# Fitting an antibody to a strand and helix of LpxC

How can an antibody loop cover a patch of greasy side chains while also satisfying the polar groups among them? This site poses that problem with a strand, a helix rich in leucine, a neighbouring loop and a positively charged arginine. The target is UDP-3-O-[3-hydroxymyristoyl] N-acetylglucosamine deacetylase (LpxC) from Pseudomonadota, an enzyme of lipid A biosynthesis.

Target sequence: MGMIQRGINLMLHQRTLDKPISAAGVGLHTGQRVEMTLRPASEDIGIRFRRLDIDPVQEIQANAHNVTDTKLGTTITQNDASIMTVEHLLAAFSGLGIDNAYVDIHGPEVPIMDGSAASFILLVELAGIKEQKAPKKFLRIKKKSKSRGRR

Starting antibody Fv: VH: QVQLVQSGAEVKKPGASVKVSCRASGYNIRYSGISWVRQAPGQGLEWMGWINPYDGKTDYSQKLQGRVTMTTDTSTNTVYMELRTLQSDDTAVYYCARVPYFRFLGLTIPQKEVWGQGTTVTVSS VL: DVVMTQSPLSLPVTLGQPASISCRSSQSLPDSDDYTYLNWFQQGPGQSPRRLIYKISKLDSGVPDRFSGSGSGTDFTLKISRVEAEDVGVYYCMQDLGLRRTFGGGTKVEIK

Co-folded model of the target and the binder:
Amino acid sequence: MGMIQRGINLMLHQRTLDKPISAAGVGLHTGQRVEMTLRPASEDIGIRFRRLDIDPVQEIQANAHNVTDTKLGTTITQNDASIMTVEHLLAAFSGLGIDNAYVDIHGPEVPIMDGSAASFILLVELAGIKEQKAPKKFLRIKKKSKSRGRR
Amino acid sequence: QVQLVQSGAEVKKPGASVKVSCRASGYNIRYSGISWVRQAPGQGLEWMGWINPYDGKTDYSQKLQGRVTMTTDTSTNTVYMELRTLQSDDTAVYYCARVPYFRFLGLTIPQKEVWGQGTTVTVSS
Amino acid sequence: DVVMTQSPLSLPVTLGQPASISCRSSQSLPDSDDYTYLNWFQQGPGQSPRRLIYKISKLDSGVPDRFSGSGSGTDFTLKISRVEAEDVGVYYCMQDLGLRRTFGGGTKVEIK
Repeated sequence: MGMIQRGINLMLHQRTLDKPISAAGVGLHTGQRVEMTLRPASEDIGIRFRRLDIDPVQEIQANAHNVTDTKLGTTITQNDASIMTVEHLLAAFSGLGIDNAYVDIHGPEVPIMDGSAASFILLVELAGIKEQKAPKKFLRIKKKSKSRGRR
Repeated sequence: QVQLVQSGAEVKKPGASVKVSCRASGYNIRYSGISWVRQAPGQGLEWMGWINPYDGKTDYSQKLQGRVTMTTDTSTNTVYMELRTLQSDDTAVYYCARVPYFRFLGLTIPQKEVWGQGTTVTVSS
Repeated sequence: DVVMTQSPLSLPVTLGQPASISCRSSQSLPDSDDYTYLNWFQQGPGQSPRRLIYKISKLDSGVPDRFSGSGSGTDFTLKISRVEAEDVGVYYCMQDLGLRRTFGGGTKVEIK
């Protein structure tokens, strides 16, 4: 049987940041200072990480297909570039309804902070939130009778 | 935009105290450090101390330790500086300034440096 | 506390000519902080101080590129490549290693 489709408010709009905001903190895995900047992005861009420490700059889209490791934090990978420890920042974006943003980072990981989303929530609030014109996108999940492979 | 607006000029006698206010507009004062600096007539800038309005922590210059107290009232978005036991050499313009970084739960967030307009305090007998 | 020593105390300059101000700290100012550690401020008559330079050499927003900063360790320099009439005022270096700020004694720049 298929997934239950939930009622969704079709008047909800996509959101991005109102202005860029920079921060620095310590990486869990490297122990090094990591600089990052959250930036507004156009409608339908999604959340994209950009490794500014790699030449040429490497971009990694935050989606389920790109998740490659969840042992000691969530790692996303695209085209052999990776960003580690993305879970708390992405949780803050999700909790605040941010659909579109660039995350520019000078290193292989998002700073860990206190191990929660709290500092990233503040960072987004300080940047401000801008409502965009495009409606939020919904996925309608249908049951597959003969599918196999990964979930 | 972001502004710091200070209380008006004060005239005091030796031995009195003065309390200068610094009200922020355009942002929540809880999320920035505030530094206080004074300048006697014809003299240079002298750092007095700072306060973190998030947790109330303070650090004062050695010269003023014991005579100065800095406090926050987040409900009015205001920081206060009180200087006690005034003498004539405390006559100065007193400035508040936003420290250009804020530290929160392991993050360092850069901010623009912003200064108040200054408050003239005159101590005369 | 870190003591900051500026020279000269007074700097009369001719319009269009370069100016240079020196600042020395009583201890080395390493880049061990997430904040700025050596700054330059400008103050015109009757005005609040304005930051020109942070992290030794980085221009603050809106500051003309005729201003530059340099130095390391204990010795730092502010330069104005061509002095303009609007550059008159008192210039201060300031260190903020850790949370404690200290200022130099100031250098008065004026047109002769």

Residues are numbered sequentially along each chain, not by an antibody numbering scheme. All structures and effects on binding here are computed, not measured. Each trial mutates the current lead, which at first is the starting design.

## CDR-H3 along the target strand

Trial 1. Heavy P110, in CDR-H3, rests against S22 of the target strand. What does heavy P110S do?

Prediction: Affinity falls. The variant has no reliable pose, so its contacts are unknown. Proline restricts the backbone, and releasing it may loosen this version of the loop.

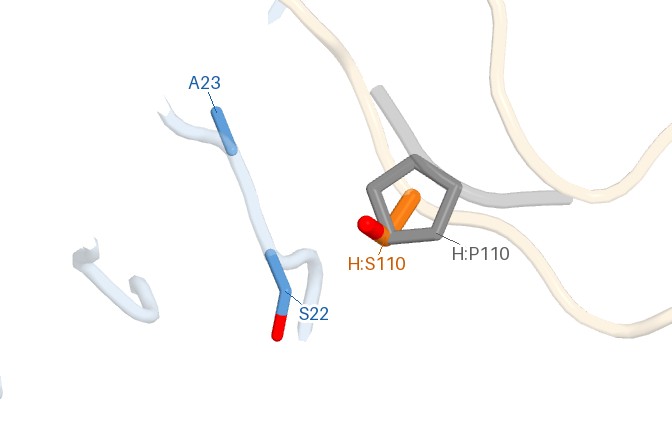
Heavy P110S beside target S22 and A23, with the old side chain gray, the new one orange and target residues blue. Only one of the repeated predictions is pictured each time, with dashes for its possible hydrogen bonds; some don't hold up in repeat predictions, and the text doesn't count them.

Trial 2. How does heavy P110N, which puts a polar amide in place of the same proline at target S22, compare with the current lead?

Prediction: The effect is negative, again without a dependable pose. Asparagine and serine both give up the proline ring, which suggests that its rigidity or packing matters in the starting design. The current lead stays.

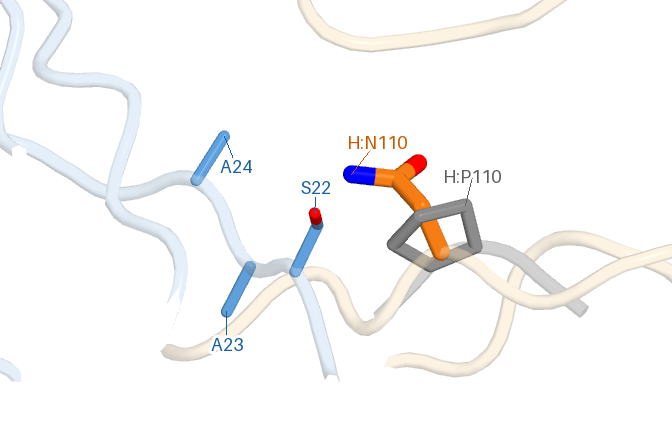
Heavy P110N with target S22, A23 and A24.

Trial 3. Heavy L107 lies against target A23, M113, S119 and L123, while heavy I109 touches target I21 and L123. What happens with heavy L107V and I109F together?

Prediction: The pair destabilizes the modelled complex and is dropped. No trustworthy pose emerges. Valine may be too short to reach leucine's partners, or phenylalanine too broad for isoleucine's place, so keeping both residues hydrophobic is evidently not enough.

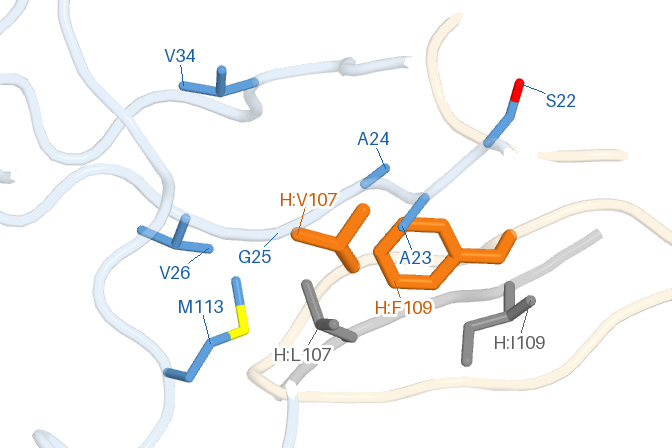
Heavy L107V and I109F, laid onto the earlier pose, with target S22 to V26, V34 and M113.

## The middle of CDR-H3 and the CDR-L1 flank

Trial 4. Heavy L105, in CDR-H3, leans on D114 in the target loop and A118 in the helix. What follows from removing its side chain with heavy L105G?

Prediction: Affinity rises, and this variant becomes the current lead. The backbone of heavy G105 forms hydrogen bonds with the backbone of target D114 and with target S119. Leucine is a poor partner for a charged aspartate, and glycine probably lets the main chain approach polar groups that the side chain keeps out of reach.

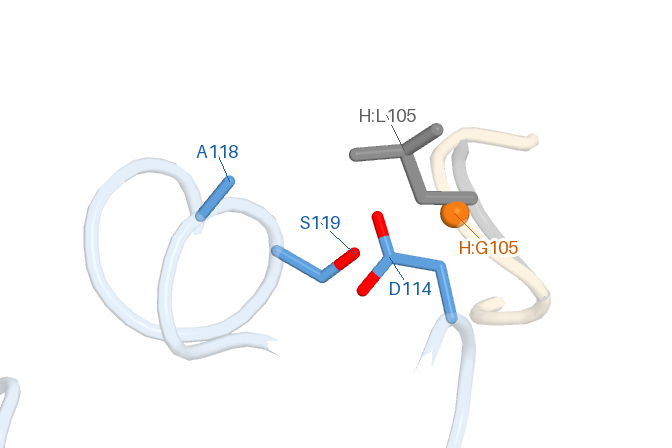
Heavy L105G with target D114, A118 and S119.

Trial 5. Heavy G106 only grazes target A24, G25 and M113. Light D34, in CDR-L1, forms a salt bridge with target R33. What is the effect of heavy G106P with light D34K?

Prediction: Affinity drops sharply, and the variant cannot be placed with confidence. Proline may forbid a backbone shape that glycine allows, while lysine would put a positive charge near the arginine. Either could be responsible.

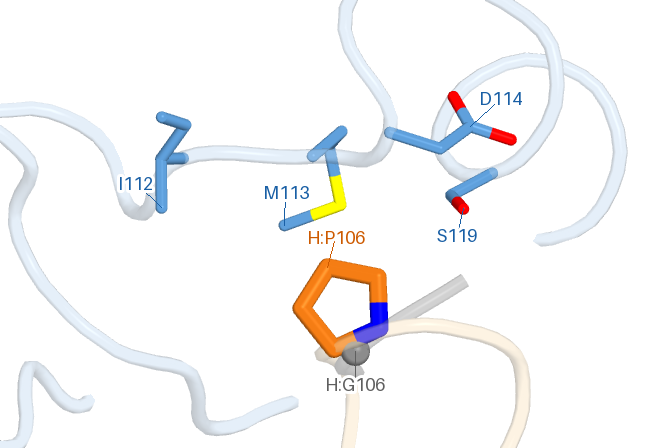
Heavy G106P with target I112, M113, D114 and S119.

Trial 6. The same glycine near target A24, G25 and M113 and the same aspartate at target R33 now take large side chains. How do heavy G106R and light D34F fare?

Prediction: This pair strongly destabilizes the modelled complex, leaving no reliable contacts to inspect. Arginine may find no room where glycine sits, and phenylalanine cannot form a salt bridge. The current lead keeps both original residues.

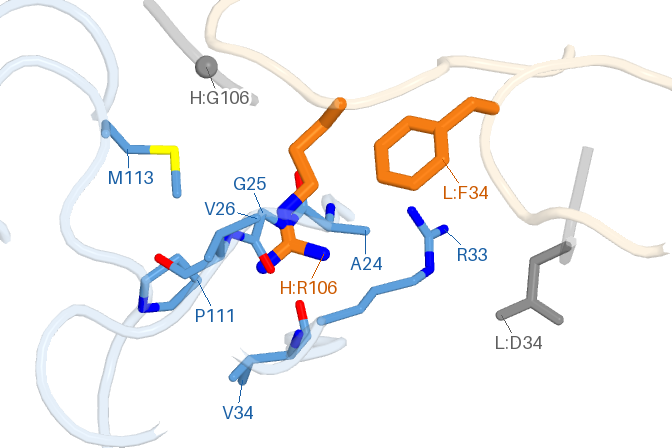
Heavy G106R and light D34F, laid onto the earlier pose, with target A24 to V26, R33, V34, P111 and M113.

Trial 7. Light Y35, in CDR-L1, has no lasting contact with the target. What does the larger ring of light Y35W do?

Prediction: Affinity is essentially unchanged, and the mutation is not kept. The tryptophan reaches target A24, but touching so small a side chain may bury too little surface to matter.

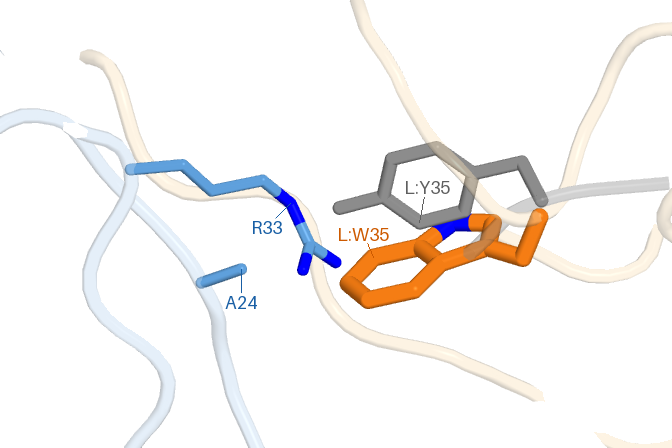
Light Y35W with target A24 and R33.

Trial 8. Heavy F102 brushes target L122, heavy T108 makes a backbone hydrogen bond with the backbone of target A24, and light Y35 has no steady partner. What comes of heavy F102V, heavy T108S and light Y35L?

Prediction: The effect is strongly negative, and the pose is uncertain. Serine could make the same backbone bond, but threonine's branched side chain better favors an extended strand. Valine also offers the helix less surface than phenylalanine. The loss cannot be assigned to any one mutation.

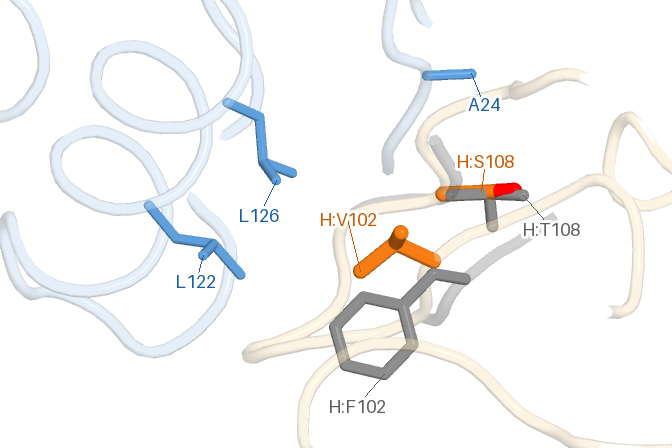
Heavy T108S and F102V with target A24, L122 and L126.

## The strand edge and its surroundings

Trial 9. Heavy P110 still rests on target S22, while heavy P53, in CDR-H2, and light Y35 make no steady target contact. What happens when heavy P53A, heavy P110S and light Y35D are combined?

Prediction: Together they stabilize the modelled complex, and all three pass into the current lead. Heavy S110 stays against target S22 and gains a hydrogen bond between their backbones. Heavy I109 now also reaches target L126, while heavy L107 loses touch with target M113. Heavy A53 and light D35 remain out of contact.

Serine has the backbone NH that proline lacks, which could extend the pairing along the strand. Yet P110S alone lowers predicted affinity in trial 1, so any benefit seems to depend on heavy G105 or on the accompanying mutations.

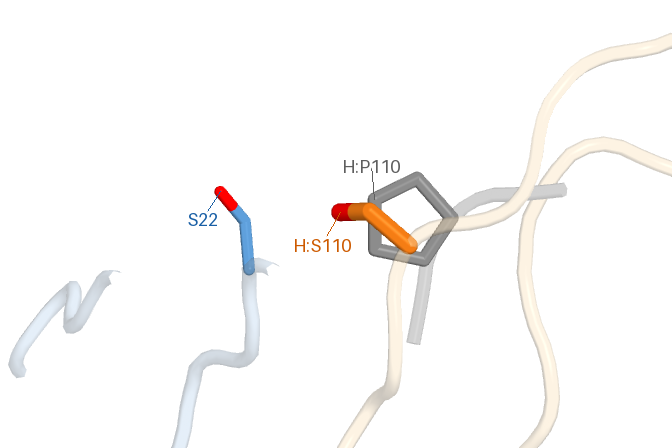
Heavy P110S with target S22.

Trial 10. Heavy S110 touches target S22 and pairs with its backbone. Light I56, in CDR-L2, has no steady target partner. What do heavy S110L and light I56V change?

Prediction: Affinity holds about level, so the current lead stays. Leucine keeps the backbone bond and the packing at target S22 and adds contact with target A23, while light V56 remains out of contact. In this setting, the main chain at heavy 110 appears to matter more than the side chain.

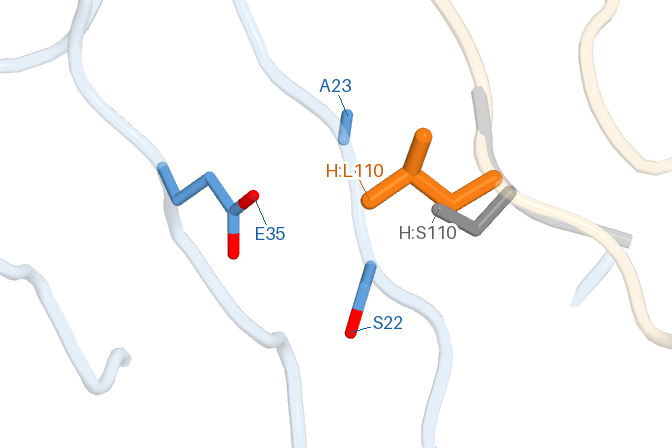
Heavy S110L with target S22, A23 and E35.

## The helix face and the rim

Trial 11. In the current lead, the backbone of heavy G105 bonds to target S119, and light D34 pairs with target R33. How does the design respond to heavy G105F and light D34E?

Prediction: Affinity falls steeply, with no credible pose. Glutamate preserves the charge, so suspicion falls on phenylalanine, which would restore bulk where removing leucine helps. The longer acid may contribute too.

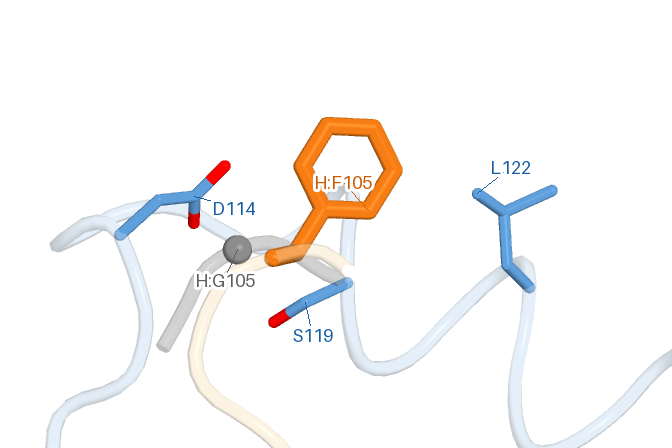
Heavy G105F with target D114, S119 and L122.

Trial 12. Light Y37, in CDR-L1, makes no persistent target contact. What is the effect of adding a positive charge with light Y37R?

Prediction: The effect is neutral, and the mutation is left behind. The arginine finds no steady partner on the target either, which probably explains why its charge matters so little.

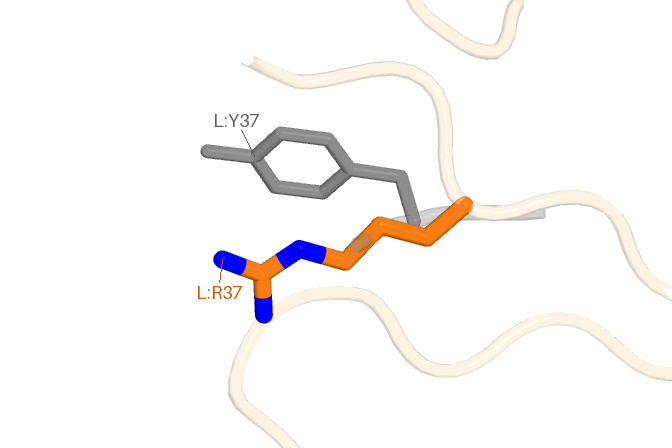
Light Y37R, with no target residue close enough to draw.

Trial 13. Heavy F104 lies on target S119 and L122, and its backbone, like that of heavy G105, bonds to target S119. Heavy G106 skims target A24, G25 and M113. What do heavy F104R, G105A and G106V do together?

Prediction: They greatly destabilize the modelled complex, and no dependable pose remains. Arginine trades an aromatic ring for a charge beside the target's leucine, while alanine and valine restrict a flexible glycine pair. Any of these could disturb the approach to target S119.

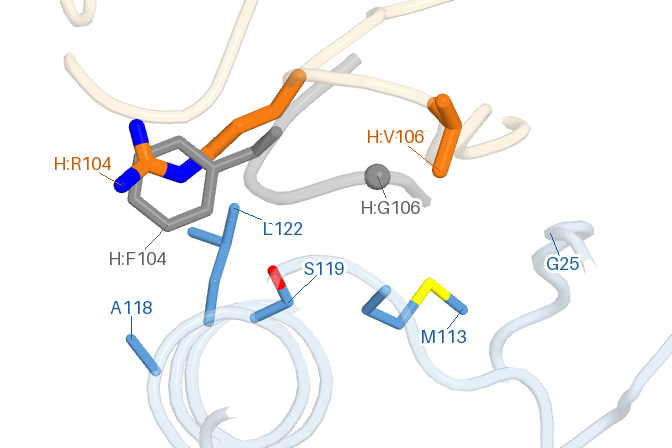
Heavy G106V and F104R with target G25, M113, A118, S119 and L122.

Trial 14. Heavy G105 bonds through its backbone to target S119, and heavy I109 nestles against target I21, L123 and L126. What results from heavy G105V with I109F?

Prediction: The effect is heavily negative, and the contacts cannot be resolved. Valine may crowd the helix, and phenylalanine may fit poorly between strand and helix. I109F also appears in trial 3 but is never tested alone, so its share of the loss is unknown.

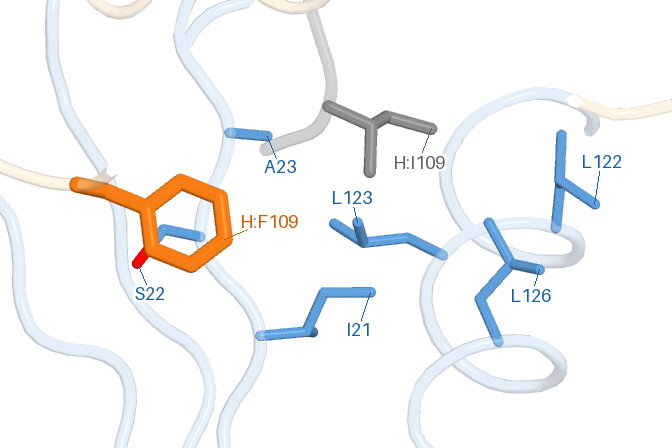
Heavy I109F, laid onto the earlier pose, with target I21 to A23, L122, L123 and L126.

Trial 15. Heavy I29, in CDR-H1, has no stable contact with the target. How does heavy I29V compare?

Prediction: Affinity stays about the same, and the current lead is retained. Valine also makes no steady contact, and its similar branched shape probably serves the loop equally well.

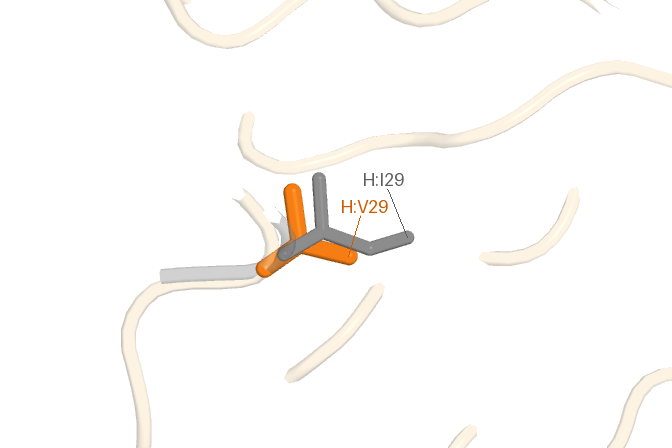
Heavy I29V, with no target residue near enough to show.

Trial 16. Heavy Q111, in CDR-H3, just reaches target L126, and light D34 holds its salt bridge with target R33. What is the outcome of heavy Q111L with light D34G?

Prediction: Affinity rises, and both mutations enter the current lead. Heavy L111 still only grazes target L126, and light G34 has no steady contact, but neighbouring light D33 now forms a salt bridge with target R33. Glycine may let CDR-L1 rearrange, and leucine may suit the greasy helix better than glutamine, though neither is tested alone. The losses with other residues at light 34 therefore need not reflect a requirement for aspartate there.

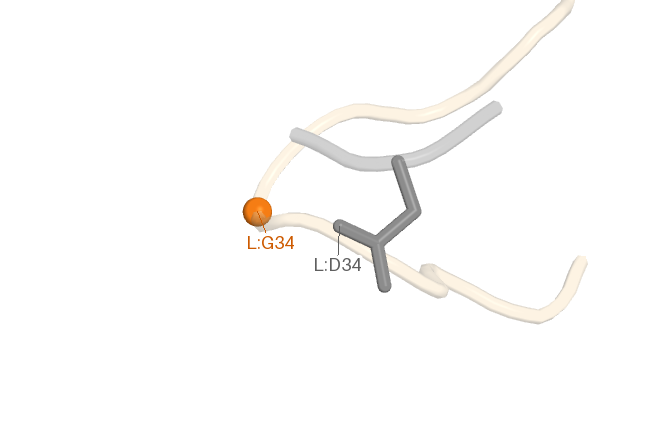
Light D34G, with the old binder laid onto the new pose and no target residue close enough to draw.

## What this target wants

The best design overall comes from trial 16. It carries heavy P53A, L105G, P110S and Q111L, with light D34G and Y35D. Its predicted affinity is far above that of the starting design, and its modelled interface is moderately confident.

Final antibody Fv: VH: QVQLVQSGAEVKKPGASVKVSCRASGYNIRYSGISWVRQAPGQGLEWMGWINAYDGKTDYSQKLQGRVTMTTDTSTNTVYMELRTLQSDDTAVYYCARVPYFRFGGLTISLKEVWGQGTTVTVSS VL: DVVMTQSPLSLPVTLGQPASISCRSSQSLPDSDGDTYLNWFQQGPGQSPRRLIYKISKLDSGVPDRFSGSGSGTDFTLKISRVEAEDVGVYYCMQDLGLRRTFGGGTKVEIK

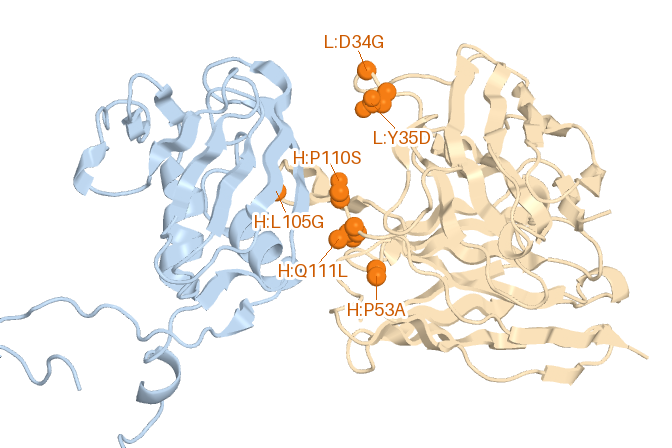
The whole final complex, with the target pale blue, the binder pale orange and side chains that differ from the start as orange spheres.

The predictions favor an interface carried mainly by CDR-H3, with hydrophobic side chains matched to the space available. Heavy L107 contacts target A23, P111, M113, S119 and F120, while heavy I109 bridges target I21 in the strand and L122, L123 and L126 in the helix. The aromatic rings of heavy Y31, F102 and F104 gather on target L122.

Polar contacts come largely from the main chain. Heavy F104 and G105 bond to target S119, and heavy T108 and S110 pair with the backbones of target A24 and S22. Glycine is the favored residue at heavy 105, whereas heavy 110 accepts serine or leucine once the pairing is established. Target R33 is met by an acid from CDR-L1, supplied here by light D33.

The predictions argue against bulk at heavy 105. More tentatively, because these mutations are tested only in combination, they discourage replacing heavy G106, shrinking heavy F102, L107 or T108, putting a charge at heavy 104 or an aromatic ring at heavy 109, and placing a positive charge opposite target R33.